# Reading the interface of a minibinder for RPABC3

The target is RPABC3 from Basidiomycota, a subunit shared by DNA-directed RNA polymerases I, II and III: MAAAGILFDDLFTIRELDKGGPKFDRVSRLEAHSDNHDMNVTLDFHNELFPIQDKEKFSLALASDLNVDPTGQKDALDLSRLPSGTLADEWEYVMYGKVYKFDEGTQEKVKVYISFGGLLMCLEGNYRHISQITVGSEIYSLMRKS

The starting binder has 68 residues: GYTLRELMRMLLPYVNSRKQKEKIYEKVKELPEEDQKIFYEFIEFLNKAVENGEMPSEELLEEFLAQQ

Predicted complex (target, then binder):
């Protein structure tokens, strides 16, 4: 099994968590900056499923698929089953969503926008690091604490 | 505690890791039995929608609840 399907990965450090006060609705918004690619991310997430604090680090990967055979792919998307033998097994917080906007502005600072069932991600940085992400495509976010 | 609707919204990003699913399901056990049944019916509803090419959304959640 190859690591094919990973479109982006980096290590992020949280700069702001729930800017303006404590969270009240079980969804938090983080703002973070990456160590390797100089990227910025803003992300909504379910805070009790991924309990993380300001200034902590997390790994983020974006993948086009979970590296399973066709039979396993069906099981991985079935909510009534626990994923097994997929890329998701290696991660702590996994979401499935769709890329809905890509602002190419200048090539030095582009923005890609992804919705995971209404939880929004904006990933910003140099085009060369996110060039494989296309509007309309389905995508997995994979996160784990470091 | 969690309400039924809060737990249903946690499913809308759809694919959760094993650890996340276990956390969600433990919270579901704290709901009244009738609400637990509705929660698992919603899972089947979402599974069918995704099989048909739809992305989970608040609109699908509201559609499901209107049928209850």
């Amino acid at each position: 099994m190859a690591a094919a399907g990973i479109l982006f990965d980096d290590l992020f450090t949280i700069r702001e968590l729930d800017k303006g006060g404590p969270k009240f609705d079980r969804v938090s918004r983080l703002e973070a900056h990456s160590d390797n690619h100089d990227m910025n991310v803003t992300l909504d997430f379910h805070n009790e499923l991924f309990p993380i604090q300001d200034k902590e680090k997390f790994s983020l990967a974006l993948a086009s698929d979970l590296n399973v055979d066709p039979t396993g792919q069906k099981d991985a998307l079935d909510l009534s089953r626990l994923p097994s033998g997929t890329l998701a097994d290696e991660w702590e917080y996994v979401m499935y969503g769709k890329v809905y906007k890509f602002d190419e502005g200048t090539q030095e600072k582009v923005k890609v926008y992804i919705s995971f069932g209404g939880l929004l991600m904006c990933l910003e940085g140099n085009y060369r690091h996110i060039s494989q992400i296309t509007v309309g495509s389905e995508i997995y976010s994979l996160m784990r604490k470091s | 505690g969690y309400t039924l609707r809060e737990l249903m919204r946690m499913l809308l990003p759809y694919v959760n890791s094993r650890k996340q699913k276990e956390k969600i399901y433990e919270k579901v056990k704290e709901l009244p039995e009738e609400d637990q049944k509705i929660f698992y019916e919603f899972i089947e509803f979402l599974n069918k929608a995704v099989e048909n090419g739809e992305m989970p959304s608040e609109e699908l959640l509201e559609e499901f609840l209107a049928q209850q």

The site combines the target's strands around H46, E92 to K98 and F116 with loops carrying R26, E48, L49 and L79. The binder meets it with several helices and a loop running from P13 to S17. All structures and binding outcomes here are computed predictions, with no affinity measurements behind them.

Each variant mutates the incumbent, the best design so far, and is compared with it.

## 1. Q20G and L46P

Binder Q20 lies against target Y93 and hydrogen-bonds to the backbone of target V94, while binder L46 touches target L79. Can you say whether Q20G with L46P raises binding?

Prediction: It doesn't; it lowers it sharply. No reliable pose emerges. Glycine removes a hydrogen-bonding side chain and proline tends to break helices, so either could be responsible.

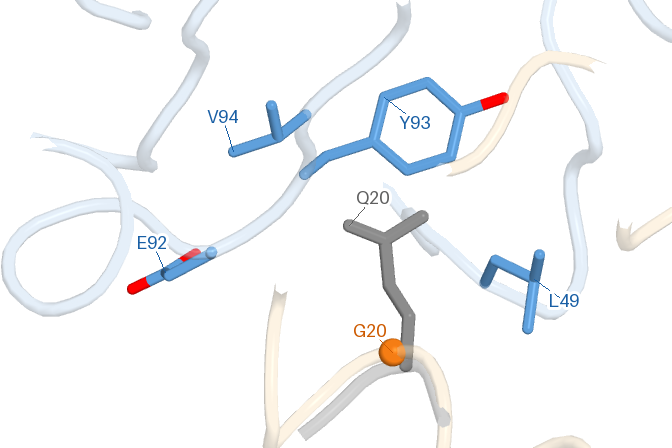
Q20G near target L49, Y93 and V94, with the old side chain gray, the new one orange and target residues blue. Each close-up shows one of several predicted models, with close polar atoms joined by dashes; a bond that most other predictions lack is treated as absent in the text.

## 2. N16D

N16, in the binder's loop, only grazes target P83 and V94. Does N16D improve binding, or is it a liability?

Prediction: It's a liability. The aspartate reaches target A76 and L82, but binder L11 and Y14 lose target L79, and Y14 loses its hydrogen bond to the target L77 backbone. A negative charge may sit poorly among these nonpolar neighbors.

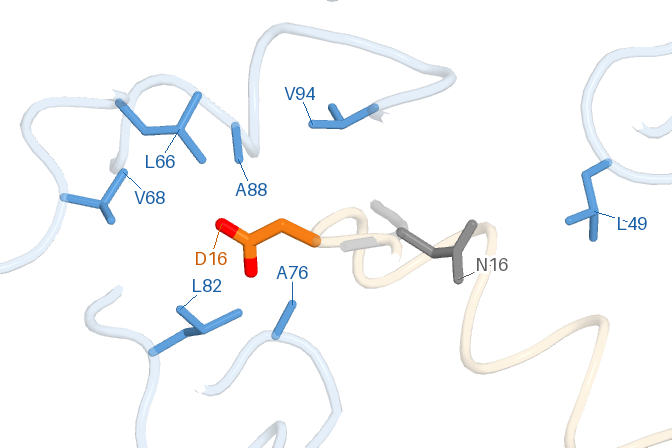
N16D with target A76, L82 and V94.

## 3. P13V and I24M

Binder P13 nestles against target M95, F116 and L119 and shares a backbone hydrogen bond with target Y96. Binder I24 touches target L49. Would you judge that P13V with I24M makes a better or a worse binder?

Prediction: A much worse binder. The model finds no convincing pose. Proline's ring may shape the loop for this hydrophobic patch, though I24M could share the blame.

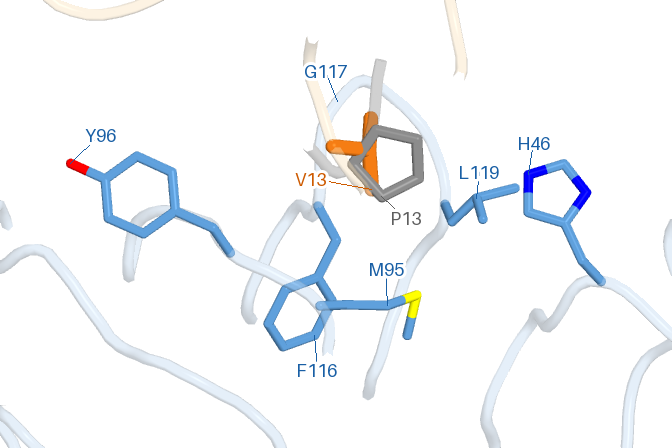
P13V with target M95, Y96, F116 and L119.

## 4. R9Y and I43M

R9, in the binder's first helix, brushes target H46, and I43, in its third, rests on target L79 and S80. Does R9Y with I43M impair binding?

Prediction: No, it improves binding, and this variant becomes the incumbent. Y9 still only brushes target H46, and M43 has no lasting target contact. The contacts don't explain the gain, and neither mutation can be credited alone.

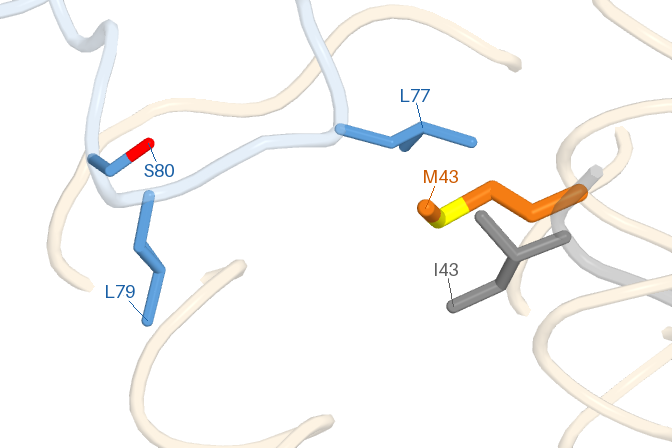
I43M with target L77, L79 and S80.

## 5. N47E

Binder N47 touched target D78 and L79 at the start, but has no stable partner in the incumbent. Can you say whether N47E raises binding?

Prediction: It doesn't; it lowers it greatly. E47 finds no partner either. Binder Y14 gains target A76, and binder R18 loses target L82. Repulsion from the target's acidic D75 and D78 is conceivable, but these small shifts leave the drop unexplained.

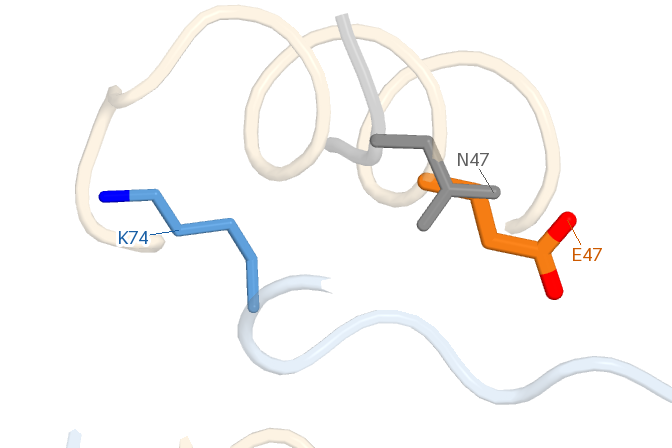
N47E with target K74.

## 6. S17K and K19H

Binder S17 hydrogen-bonds to the backbone of target E92, a residue that binder K19 just skims. Does S17K with K19H improve binding, or is it a liability?

Prediction: It's a serious liability. K17 bonds instead to the backbones of target A88 and W91 and touches target V94, while H19 makes no consistent contact. Lysine may be too long here, or losing the positive charge near target E92 may hurt.

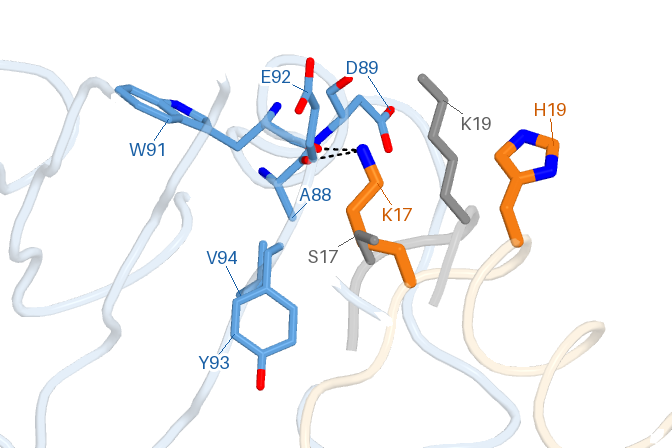
S17K and K19H with target A88, W91, E92 and V94.

## 7. E51T

E51, in the binder's third helix, has no regular contact with the target. Does E51T make this a better or a worse binder?

Prediction: A worse binder. T51 just reaches target K74. Binder S17 trades its bond to target E92 for contact with target V94, and binder V15 loses target Y96. Threonine suits helices less well than glutamate, so the effect may be indirect.

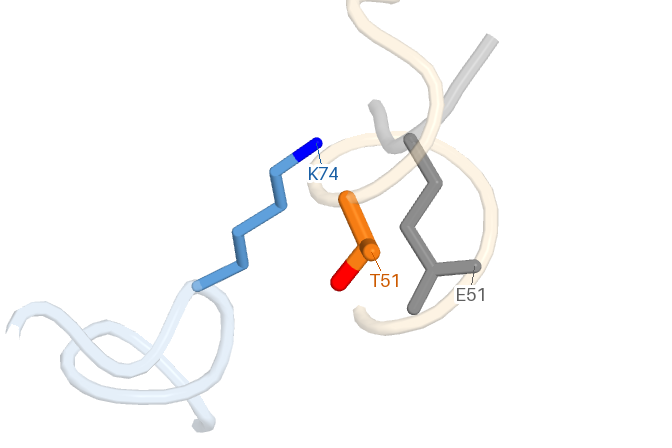
E51T with target K74.

## 8. Q20R

Binder Q20 now fits against target L49, Y93 and V94, still bonded to the V94 backbone. Does Q20R impair binding?

Prediction: Yes, binding is badly impaired. Arginine touches target E92 and bonds to its backbone instead. The pose shifts, separating binder V15 from target Y96 and breaking binder S17's bond to target E92. The longer side chain probably cannot reproduce glutamine's fit along the strand.

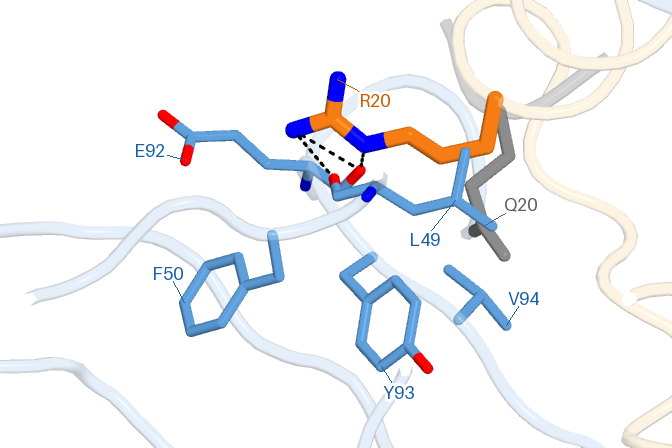
Q20R with target L49, E92, Y93 and V94.

## 9. Q20Y

The same glutamine, with its packing and its bond to the target V94 backbone, now gives way to an aromatic residue. Can you say whether Q20Y raises binding?

Prediction: It doesn't; it lowers it steeply. Tyrosine keeps only target L49. Binder I24 loses that leucine, and binder K27 loses a salt bridge to target E48. Neither glycine, arginine nor tyrosine shows the V94 bond, which suggests that glutamine's amide and reach both matter.

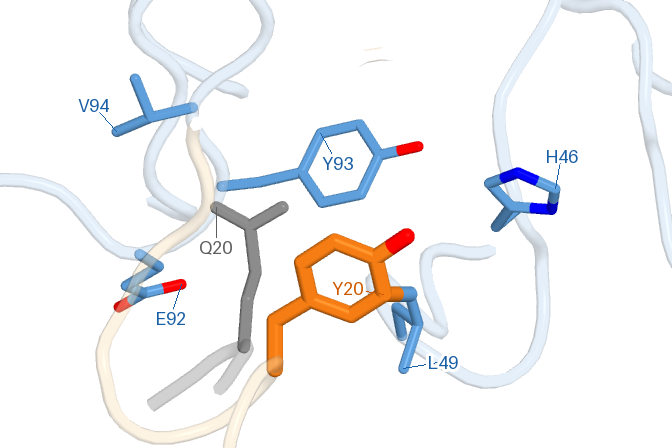
Q20Y with target L49, Y93 and V94.

## 10. N16H

Binder N16 makes only glancing contact with target V94. Does N16H improve binding, or is it a liability?

Prediction: It improves binding, and H16 joins Y9 and M43 in the incumbent. Histidine also just grazes target V94, but binder K19 gains a salt bridge to target E92. The mostly neutral ring may settle the loop in a way that aspartate does not.

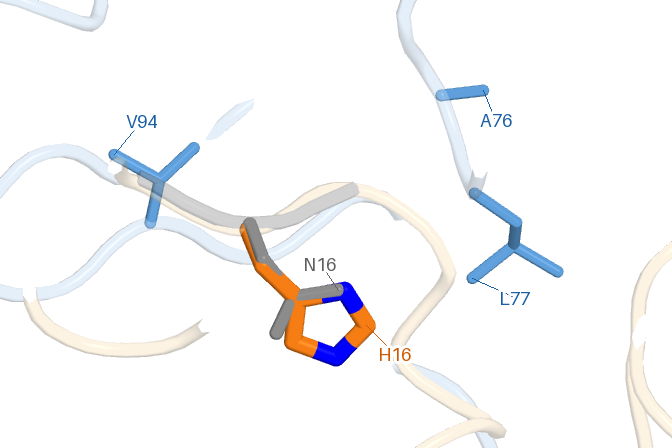
N16H with target A76, L77 and V94.

## 11. P13A and N47F

Binder P13 sits on target M95 and F116, its backbone bonded to target Y96. Binder N47 has no persistent contact. How would you assess P13A with N47F: a better or a worse binder?

Prediction: A far worse binder. A13 keeps target M95 and the backbone bond but loses target F116. F47 reaches target L77 and D78, while binder Y25 loses target L79. Alanine probably underfills the patch, although position 47 has already proved sensitive by itself.

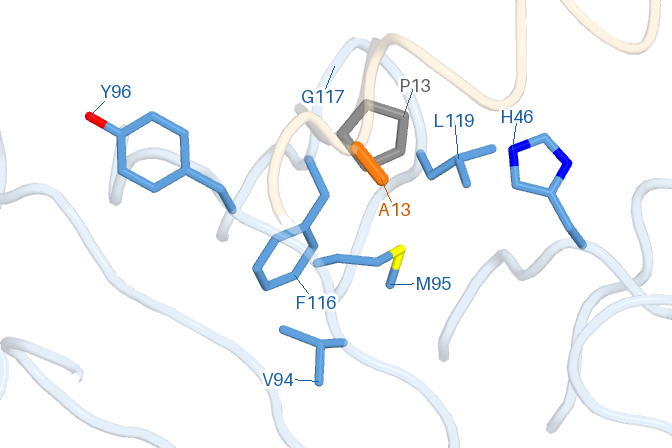
P13A with target M95, Y96 and F116.

## 12. V15A and Y25Q

Binder V15 contacts target V94, Y96 and Y140, and binder Y25 leans on target L79. Does V15A with Y25Q impair binding?

Prediction: No; binding is left about intact, and the incumbent stays. A15 touches target M95, Y96 and Y140, while Q25 keeps target L79 and bonds to its backbone. Binder Y9 gains a backbone hydrogen bond to target H46 as binder Y2 loses its bond to target E48. Gains and losses plausibly balance.

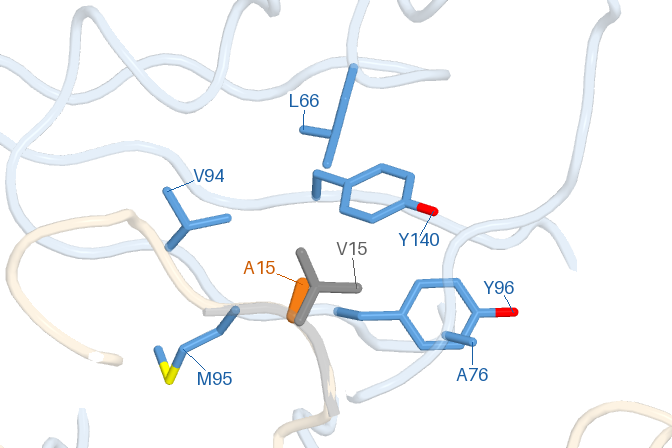
V15A with target V94, M95, Y96 and Y140.

## 13. K21N and I24V

In the binder's second helix, K21 lies along target L79 and L82, and I24 meets target L49. Can you say whether K21N with I24V raises binding?

Prediction: It doesn't; it lowers it. N21 hardly reaches target L79, though V24 retains target L49. Binder P13 gains target L119, but binder K19 loses its salt bridge and binder Q20 loses packing on target V94. Shortening both side chains may loosen the helix's seating.

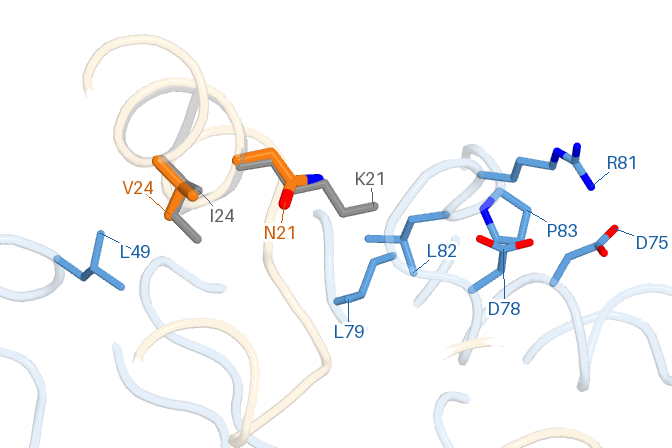
K21N and I24V with target L49, L79 and L82.

## 14. S17A and R18P

Binder S17 bonds to the target E92 backbone. Binder R18 touches target L82 and forms a salt bridge with target D89. Does S17A with R18P improve binding, or is it a liability?

Prediction: It improves binding, and both mutations enter the incumbent. A17 rests on target V94, while P18 has no steady partner. The pose shifts: binder P13 gains target L119, and binder Y14 leaves target Y96 for target H46 and L49. Binder V15 loses target V94, and binder E6 loses packing on target R26. The loop's new nonpolar fit may outweigh the polar bonds given up.

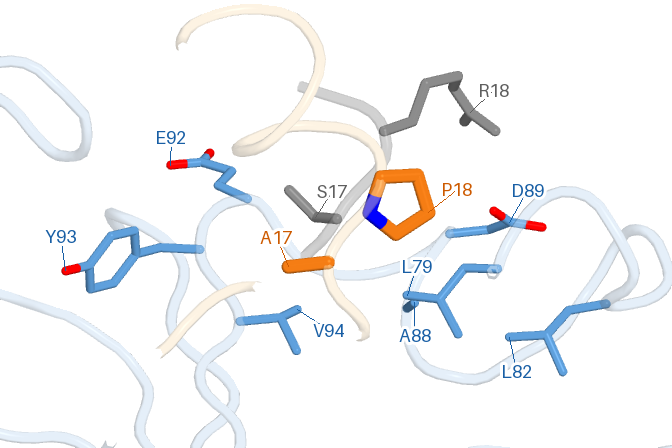
S17A and R18P with target L82, D89, E92 and V94.

## 15. V15G and N47F

Binder V15 now rests on target Y96, and binder N47 remains without a firm contact. Does V15G with N47F give a better or a worse binder?

Prediction: A much worse binder. G15 scarcely meets target L79 and V94, and F47 lands on target D75 and D78. Binder Y14 loses target H46 and L49 and its hydrogen bond to target Y93. Glycine may slacken the loop, but N47F also appeared in an earlier large drop.

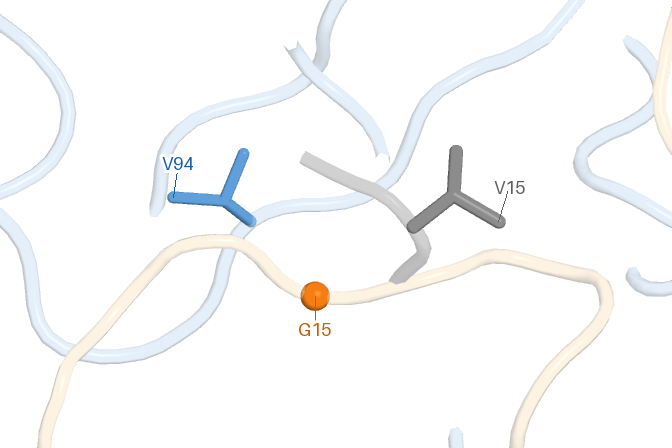
V15G with target V94, the old binder laid onto the new pose.

## 16. P18R

Binder P18, at the start of the second helix, stays largely clear of the target. Does P18R, which restores the original arginine, impair binding?

Prediction: No; binding stays about level, and the incumbent keeps its proline. R18 touches target S80 without regaining its salt bridge to target D89. Since proline appears dispensable, S17A probably supplied most of the gain in variant 14.

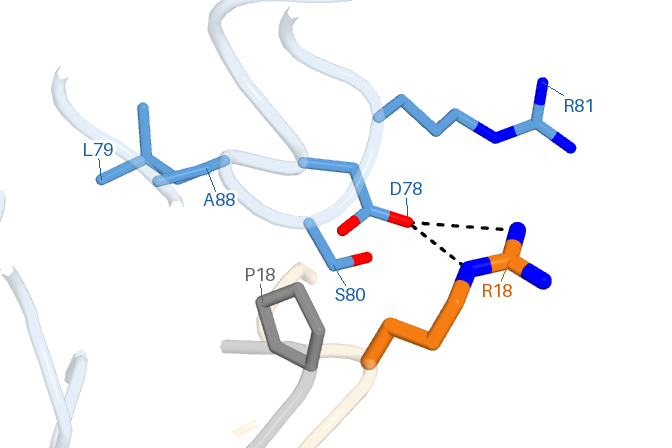
P18R with target L79, S80 and R81.

## 17. H16L and N47S

In the incumbent's pose, binder H16 lies against target Y96 and Y140, while binder N47 has no settled contact. Can you say whether H16L with N47S raises binding?

Prediction: It doesn't; it lowers it substantially. L16 moves to target L77, and S47 finds no partner. The pose shifts, pulling binder Y14 from target H46, L49 and Y93 toward target L77 and Y96. Histidine's flat ring may suit the tyrosines better than leucine does, but N47S could equally be the cause.

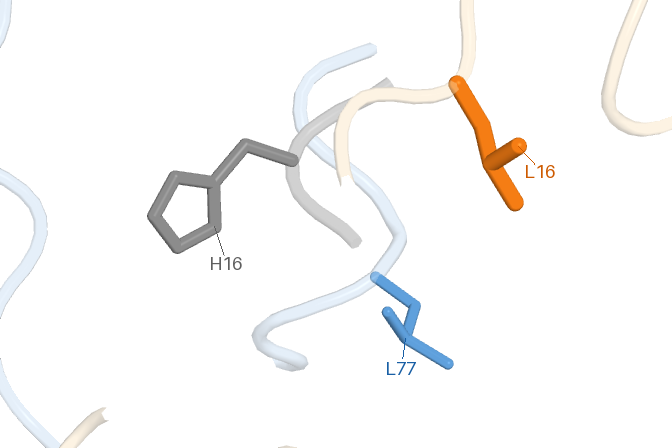
H16L with target L77, the old binder laid onto the new pose.

## What this target wants

The best design is variant 14, which carries R9Y, N16H, S17A, R18P and I43M and is predicted to bind far better than the start, with a confidently modelled interface: GYTLRELMYMLLPYVHAPKQKEKIYEKVKELPEEDQKIFYEFMEFLNKAVENGEMPSEELLEEFLAQQ

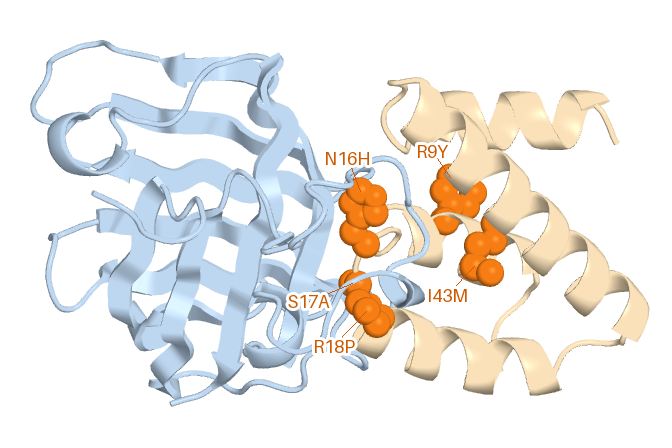
The final complex, target pale blue and binder pale orange, with side chains that differ from the start as orange spheres.

The predictions favor a binder loop fitted closely to the target's strands. Binder P13 covers target M95, F116 and L119 and bonds to the Y96 backbone. Binder Y14 packs against target H46, L49 and M95 and hydrogen-bonds to target Y93. Binder position 15 accepts valine or, in the one pairing tried, alanine. Histidine is favored at 16, beside target Y96 and Y140, and a small nonpolar residue at 17, against target V94. Position 18 takes proline or arginine.

Binder Q20 has the clearest support, its amide bonding to the backbones of target E92 and V94. Around this center, binder M10 and I24 cover target L49, binder E6 and K27 form salt bridges with target R26 and E48, and binder M55 lies over target Y96 to K98.

The predictions argue against aspartate at binder position 16, arginine or tyrosine at 20, glutamate at 47 and threonine at 51. They also counsel keeping P13, although it was only changed in pairs, and N47, since every variant replacing it fares far worse despite its lack of steady contacts.